# Editing a minibinder against a glycerophosphodiester phosphodiesterase

The target was a cytoplasmic glycerophosphodiester phosphodiesterase from Lentisphaerota.

Target sequence: MRFLHNGVTGHRGNPEEVPENTLPGFENAIALGVDFLETDVRESADHVLFLCHDATTGRTCGTDLVIAETEAAELRKLNAACGFAQGVSMPIPTLDELLALVASHSRIRLSLQPKCPAVGAICEAVKKVNLTNRIAFNDGNFDWIAEAKERIPEAVIFYDTYGIEQLEHGIGRAKAAGFHGIVAHKGSLTRERVDAVIAEGLEPGVWVVNDEAEMRRFFEMGVFRVYTDRPALALALKKEWKCAESPE

Starting binder: MERFPTLDDAIDAAREYFMEEEGISEEDIYYNPDLNLLMPRRGDEALFLYRDGDNYAFDLIDLP

The predicted pose of the binder on its target:
Amino acid sequence: MRFLHNGVTGHRGNPEEVPENTLPGFENAIALGVDFLETDVRESADHVLFLCHDATTGRTCGTDLVIAETEAAELRKLNAACGFAQGVSMPIPTLDELLALVASHSRIRLSLQPKCPAVGAICEAVKKVNLTNRIAFNDGNFDWIAEAKERIPEAVIFYDTYGIEQLEHGIGRAKAAGFHGIVAHKGSLTRERVDAVIAEGLEPGVWVVNDEAEMRRFFEMGVFRVYTDRPALALALKKEWKCAESPE
Amino acid sequence: MERFPTLDDAIDAAREYFMEEEGISEEDIYYNPDLNLLMPRRGDEALFLYRDGDNYAFDLIDLP
């Protein structure tokens, strides 16, 4: 399963080149040839699903609104490309807009990180566009990704882990739940722990890796599922590594 | 790297770091015990709290 096991992931699109969690950023990452897009899903006060990592809009939009306490009409007035370039405006996208973008392409896959308890609403949006075979979920909240797996049994599920104890305990939890892999913080992921994940039939991944030497080190460990803000670099290094190795 | 004898000591120190070094108001900081993260309401980073031998420490990490 090379495609599934070798997933360079454009973390929030391609933040190195285009503002995070924007439709132009996702389109840019698709054009680069990433294996997966990744995004963060939050719910507005009136239950519209938006793409934003933070609970509030200040960092990306310059105007600081609490997403869960703000109606969609107000959120849609904001510019998520704040500070990017003079005269450039990019609205905070909805999940429906990103799903439409993904549906317009034949192969790109999307990993959704729920940043809110509205997992049911997220799953219903995915089912409505018939994309359940190209959608993954990732998060550290085990109950939320377990709910996603229950609602969409064919969904690819990645368990995000932060520390060594969570990673080591998480291998058994993820396997028992029928999850596909673990995506660990780079500080917790050693060669021994990569081997332990693989030994249980899980795909190892790493987040967030933006340093070239670190990318090379993880590729040498057999970890190609790399969540990165620099997908162009990761793709170039992955191609270089594949040319040096015998294909399987 | 500073180490603390209890988790509560490490949490307190991590709060002080966010308040003093990042200028984040105390009301905008919360602890997530399920993930061992001290998190701001705004921002792309958190302080991850972990056990280091018989002590505790924290590191600044990017959020996924």
């Amino acid at each position: 399963m090379r495609f599934l096991h070798n997933g360079v992931t454009g973390h929030r699109g391609n933040p190195e080149e285009v503002p995070e969690n924007t439709l132009p950023g996702f389109e840019n990452a698709i054009a680069l040839g990433v294996d997966f897009l990744e995004t963060d899903v939050r719910e507005s006060a009136d239950h519209v699903l938006f793409l934003c990592h933070d609970a509030t809009t200040g960092r990306t939009c310059g105007t600081d609104l609490v997403i869960a306490e703000t109606e969609a009409a107000e959120l849609r007035k904001l510019n998520a490309a704040c500070g990017f370039a003079q005269g450039v405006s990019m609205p905070i996208p909805t999940l429906d807009e990103l799903l439409a973008l993904v549906a317009s392409h034949s192969r790109i896959r999307l990993s959704l990180q729920p940043k809110c308890p509205a997992v049911g609403a997220i799953c219903e949006a995915v089912k409505k566009v018939n994309l359940t075979n190209r959608i993954a979920f990732n998060d550290g909240n085990f109950d939320w990704i377990a709910e996603a797996k229950e609602r969409i049994p064919e969904a690819v599920i990645f368990y995000d882990t932060y520390g060594i104890e969570q990673l080591e305990h998480g291998i058994g939890r993820a396997k028992a739940a029928g999850f596909h892999g673990i995506v660990a913080h780079k500080g917790s992921l050693t060669r021994e722990r990569v081997d332990a994940v693989i030994a249980e039939g899980l795909e190892p991944g790493v987040w967030v890796v933006n340093d070239e030497a670190e990318m090379r080190r993880f590729f040498e460990m057999g970890v190609f599922r790399v969540y990165t803000d620099r997908p162009a670099l990761a793709l170039a290094l992955k191609k270089e590594w594949k040319c040096a190795e015998s294909p399987e | 790297m500073e180490r603390f004898p209890t988790l509560d000591d490490a949490i307190d120190a991590a709060r002080e770091y966010f308040m003093e070094e990042e200028g984040i108001s105390e009301e905008d900081i919360y602890y997530n015990p399920d993930l061992n993260l001290l998190m701001p309401r705004r921002g792309d980073e958190a302080l991850f709290l972990y056990r280091d031998g018989d002590n505790y420490a924290f590191d600044l990490i990017d959020l996924p």

All structures and outcomes below were predicted by computation, and none was measured.

## R41V and L63V

The first candidate, R41V with L63V, was predicted to bind worse than the starting design. Both swaps lay in binder loops. Arg41 had only grazed the target, while Leu63 had rested against target His53 and hydrogen-bonded through its backbone to target Arg12. The candidate could not be placed reliably, and neither swap could be blamed individually.

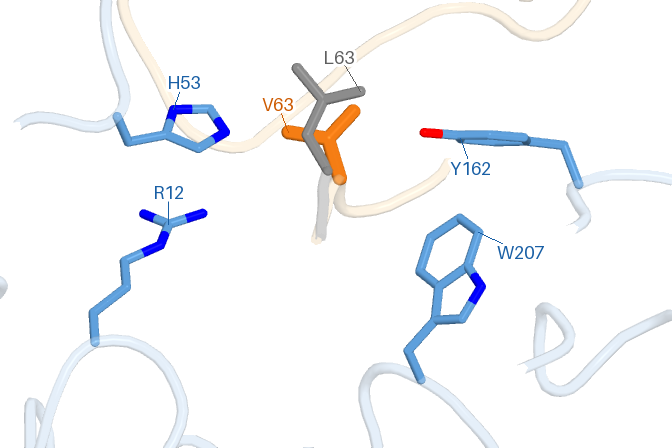
L63V near target Arg12, His53, Tyr162 and Trp207, with the old side chain gray, the new one orange and target residues blue. Dashes in these pictures mark polar contacts in a single prediction; the description keeps to bonds found in a majority of the models.

## P64V

Under P64V, the modelled interface became neither stronger nor weaker. The binder's C-terminal proline had made backbone hydrogen bonds to target His53 and Lys115 and leaned on Tyr162 and Trp207. Valine kept these, added a backbone bond to Arg12 and reached Gln113, Asp160 and Tyr227. The extra contacts brought no clear gain, so the starting design remained the running best.

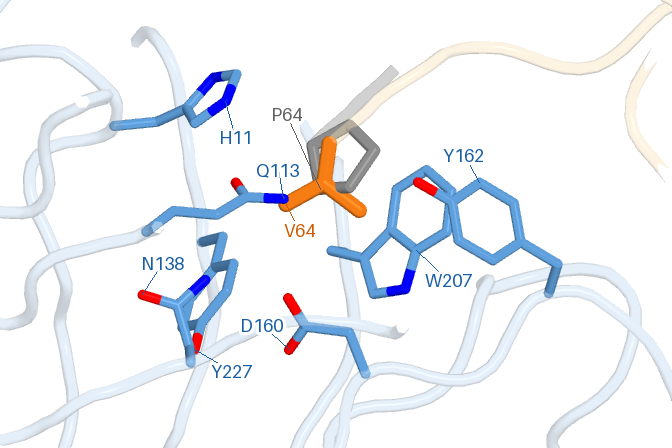
P64V among target Gln113, Asp160, Tyr162, Trp207 and Tyr227.

## L37F

In the L37F candidate, the predicted interaction with the target was weakened. Leu37, on the binder's second strand, had lain against target Tyr162. Phenylalanine might have stacked with that ring, but no dependable pose emerged, perhaps because the site suited leucine's particular shape.

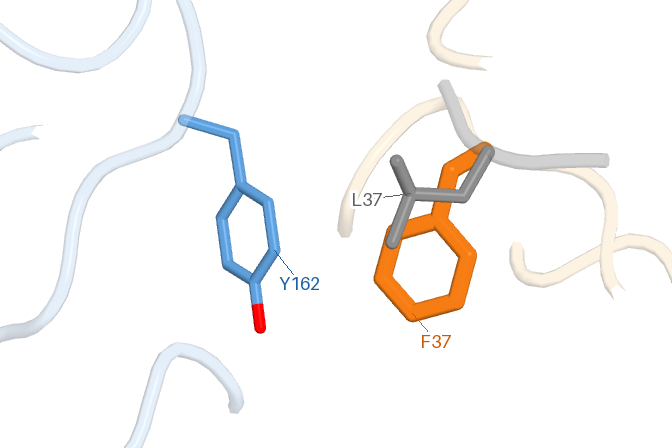
L37F beside target Tyr162.

## L37M

The L37M candidate was expected to lose affinity. Methionine offered target Tyr162 a flexible, unbranched chain, and again the binder's position was uncertain. With both replacements faring worse, hydrophobicity alone seemed insufficient here, and Leu37 stayed.

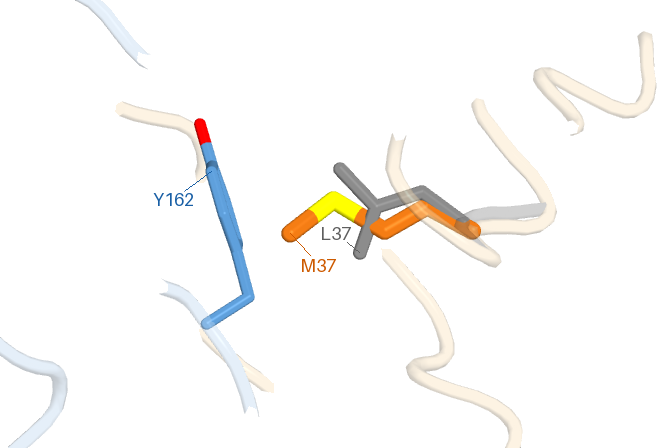
L37M beside target Tyr162, with the candidate overlaid on the earlier design's pose.

## P64H

Assessed for binding, the P64H candidate was predicted to hold the target less strongly than the running best. No reliable arrangement replaced proline's contacts with target His53, Lys115, Tyr162 and Trp207. Since valine had been tolerated, this pocket probably preferred an aliphatic group to a polar aromatic ring.

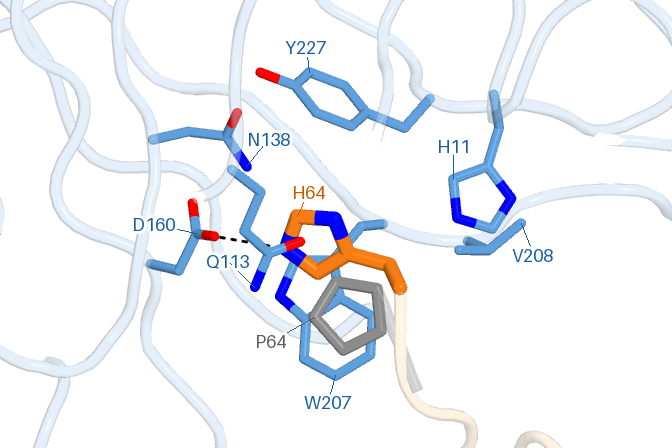
P64H near target Gln113, Asp160, Trp207 and Tyr227.

## F48L

After F48L, predicted binding was greatly improved. On the binder's third strand, leucine touched target Tyr162 and Gly163 just as phenylalanine had, while binder Ile61 lost its contact with Tyr162. The contacts did not explain so large a gain, though a smaller side chain may have settled more easily against this loop. The candidate became the running best.

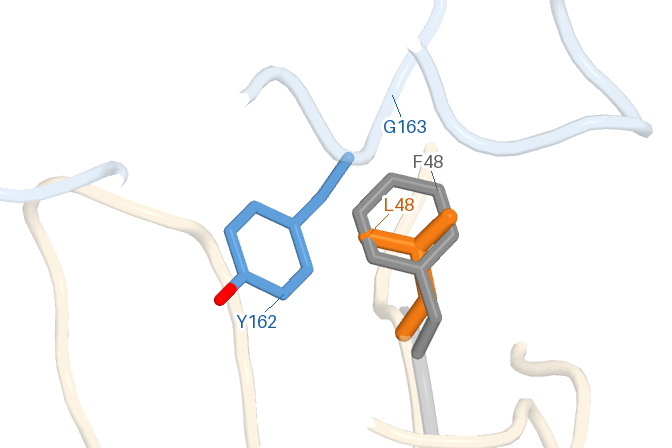
F48L against target Tyr162 and Gly163.

## R42T

R42T came out about equivalent to the running best in predicted binding. Binder Arg42, in a loop, had touched target Gly58 and formed a salt bridge with target Asp64. The shorter threonine hydrogen-bonded to target Thr56 instead. The salt bridge thus appeared replaceable, but the swap was not kept.

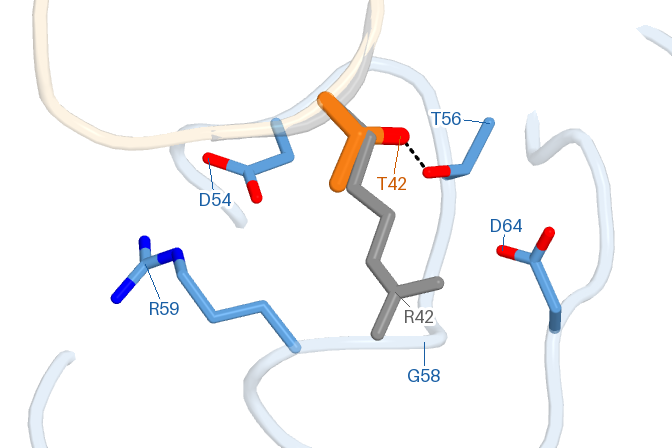
R42T near target Thr56, Gly58, Arg59 and Asp64.

## Y30T

With Y30T, the interface was predicted to become stronger. Neither tyrosine nor threonine made a lasting target contact from this spot on the binder's first strand. Threonine generally suits β-strands, so an indirect effect through the fold was plausible. This became the running best, carrying F48L and Y30T.

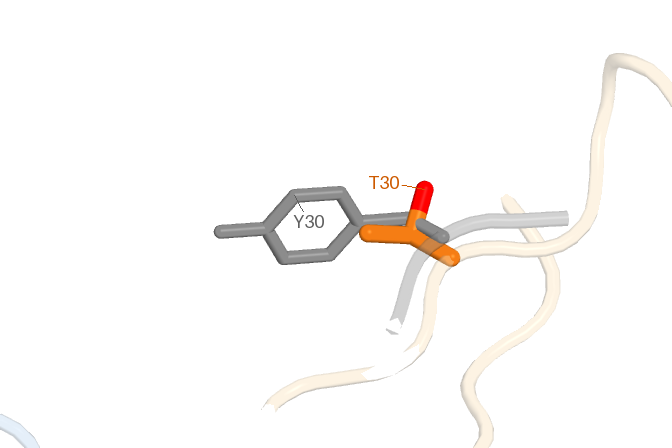
Y30T, with no target residue near enough to be drawn.

## R41W

In the R41W candidate, the computed interaction was severely weakened. Binder Arg41 had by now formed a backbone-to-backbone hydrogen bond with target Ala55 and touched Val66, whereas tryptophan merely rested on Ala55. Its binder neighbors shifted too: Gly43 lost a backbone bond to target Asp54, Arg42 traded Gly58 for Thr56, and Asp44 met His53. Farther away, binder Asp62 left target Val208. The new side chain had apparently disturbed how the loop was seated.

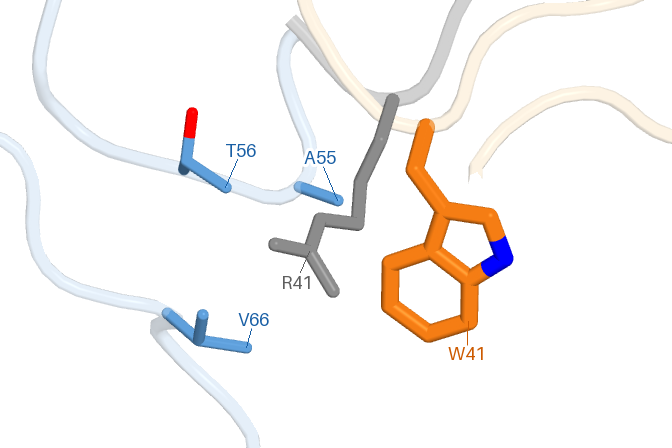
R41W near target Ala55, Thr56 and Val66.

## D44H and I61L

The D44H and I61L candidate was predicted to lose affinity. Binder Asp44 had formed salt bridges with target Arg12 and Arg59, despite the like charge of nearby Glu20; histidine kept only a contact with Arg59. On the binder's fourth strand, Ile61 had touched target His185, while leucine met Tyr162 instead. The binder loop also lost its backbone bonds to target Ala55 and Asp54 and its contact with Gly58. Either swap could have been responsible, and both were dropped.

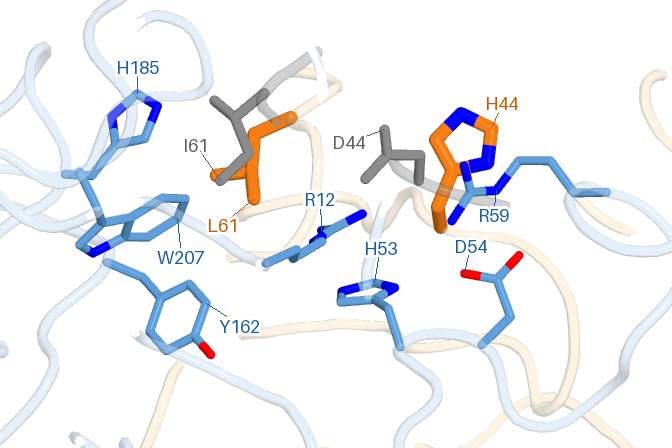
D44H and I61L with target Arg12, Arg59, Tyr162 and His185.

## D59E

The D59E candidate was modelled to bind about as strongly as the running best. Binder Asp59, on the fourth strand, had no persistent partner, and the longer glutamate only brushed target His185. Keeping the charge at this peripheral site seemed to change little, and the running best stood.

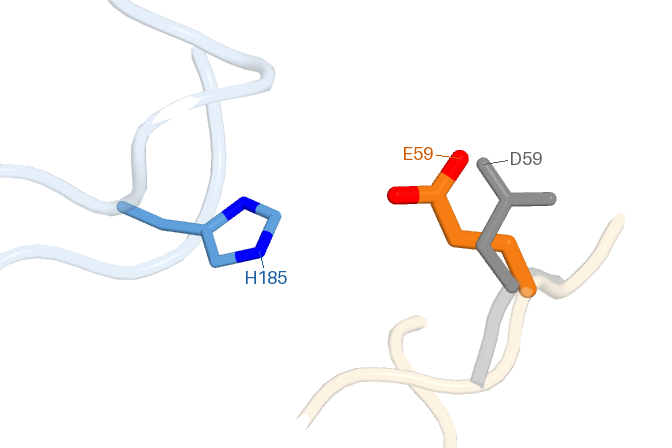
D59E near target His185.

## R41E, R42I, D62N and L63Q

Predicted binding after R41E, R42I, D62N and L63Q was sharply reduced. The two binder arginines had engaged target Ala55, Val66, Gly58 and Asp64, while binder Asp62 had touched Val208 and Leu63 had met Arg12 and His53. The candidate had no trustworthy pose. Removing two positive charges beside an acidic stretch of the target may have hurt, as may making position 63 polar, but the effects could not be separated.

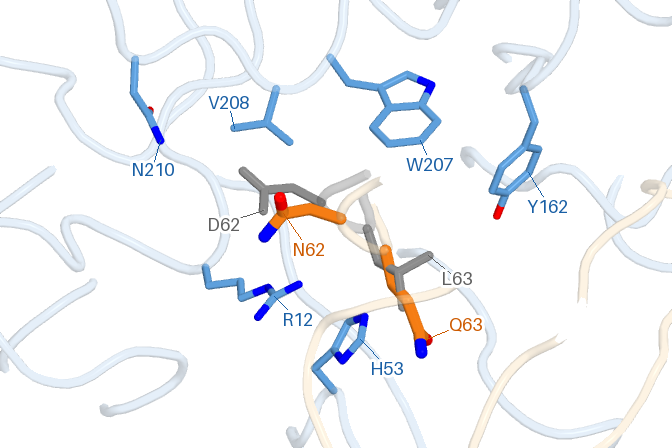
L63Q and D62N near target Arg12, His53, Trp207 and Val208.

## I29M, L35M, R42T and P64I

Together, I29M, L35M, R42T and P64I were predicted to bind better than the running best, and the candidate replaced it. Binder position 29 stayed clear of the target. Met35 kept leucine's contacts with target Gly140 and Tyr162 and extended to Gln166, while Thr42 gave up Gly58 and the Asp64 salt bridge to rest on Thr56. In the previous running best, Pro64 had touched only target Tyr162 and Trp207. Isoleucine added Asp160 and Tyr227, with backbone hydrogen bonds to His53, Lys115 and Tyr162.

Elsewhere, binder Asp34 gained a salt bridge with target Arg173, Ile61 regained Tyr162, and Leu63's backbone bonded to His53. The loop's backbone bonds to target Ala55 and Asp54 disappeared, as did binder Asp44's salt bridge with Arg12. A fuller terminal pocket may have helped, but valine had gained similar contacts without benefit, so no single swap earned the credit.

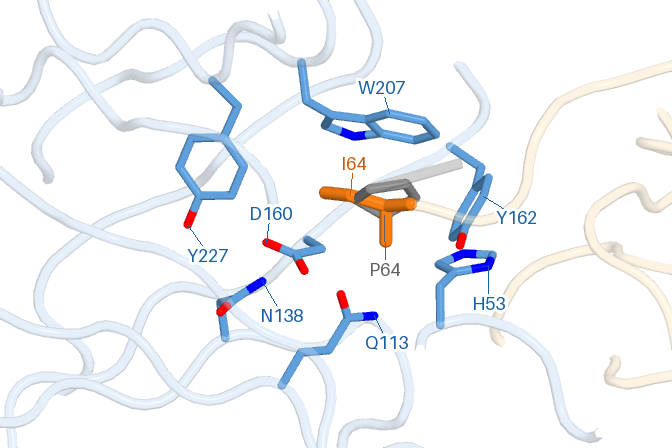
P64I among target His53, Asp160, Tyr162, Trp207 and Tyr227.

## I61D

Under I61D, the predicted interface became much weaker. Binder Ile61 had nestled against target Tyr162 and His185, and with aspartate no convincing complex formed. A short, charged side chain probably could not cover those rings and was costly to shield from water.

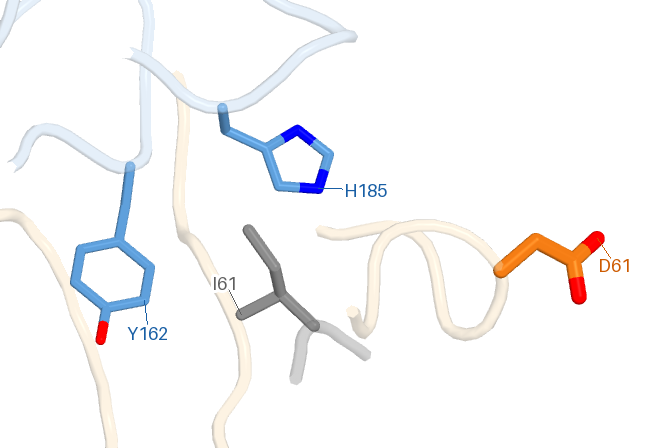
I61D near target Tyr162 and His185, with the candidate overlaid on the earlier design's pose.

## M35P, L37T, D44S and I61A

In the candidate with M35P, L37T, D44S and I61A, the modelled interaction was greatly weakened. Binder Met35, Leu37 and Ile61 had all touched target Tyr162, and Asp44 had paired with target Arg59. The resulting pose was unreliable. Shrinking three hydrophobic side chains around one tyrosine was a likely cause, though no swap was tested alone.

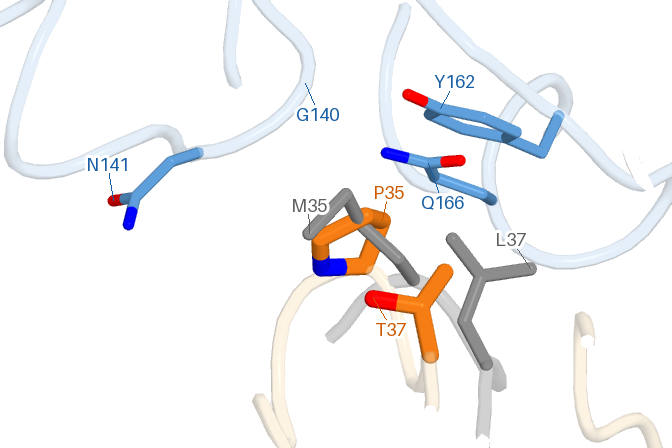
M35P and L37T near target Gly140, Asn141, Tyr162 and Gln166.

## D44I and D59E

The D44I and D59E candidate was expected to gain affinity, and it became the running best. Binder Asp44 had paired with target Arg59 but also sat near the like charge of Asp54. Isoleucine removed both charge interactions and lay against His53 and Arg59, while binder Glu59 found no lasting partner. Because D59E alone had been neutral in an earlier design, D44I was the likelier contributor. Nonpolar contact may have mattered beyond simply removing the charge, since histidine and serine had appeared in poorer candidates, albeit alongside other swaps.

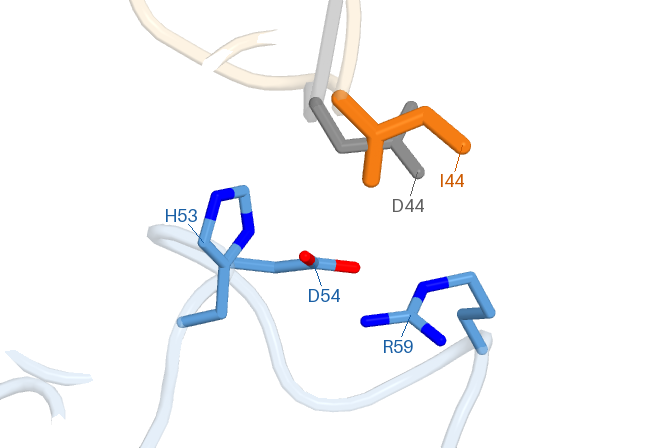
D44I against target His53, Asp54 and Arg59.

## The resulting design

That candidate was the best overall, with a confidently modelled interface and far better predicted binding than the start. It carried I29M, Y30T, L35M, R42T, D44I, F48L, D59E and P64I.

Final binder: MERFPTLDDAIDAAREYFMEEEGISEEDMTYNPDMNLLMPRTGIEALLLYRDGDNYAFELIDLI

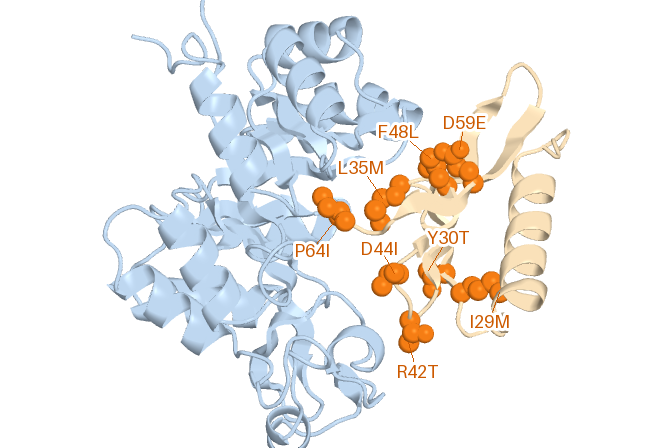
The whole final complex, with the target pale blue, the binder pale orange and the changed side chains as orange spheres.

## What the target wanted from a binder

The predictions favored nonpolar, nonaromatic side chains around target Tyr162: binder Met35, Leu37 and Ile61, with Leu48 beside target Gly163. At the C-terminus they favored Leu63 and an aliphatic residue such as Ile64, its side chain meeting target Trp207 and Tyr227 while its backbone bonded to His53, Lys115 and Tyr162.

In the binder's loops, the best design had Ile44 against target His53 and Arg59, Thr42 on target Thr56, and Asp34 paired with target Arg173. The salt bridges from binder positions 42 and 44 appeared dispensable. Thr30 was favored without touching the target.

The predictions disfavored phenylalanine or methionine at binder position 37, aspartate at 61, histidine at 64 and tryptophan at 41. Every candidate that replaced Arg41 or Leu63 fared worse, although only R41W was tested alone.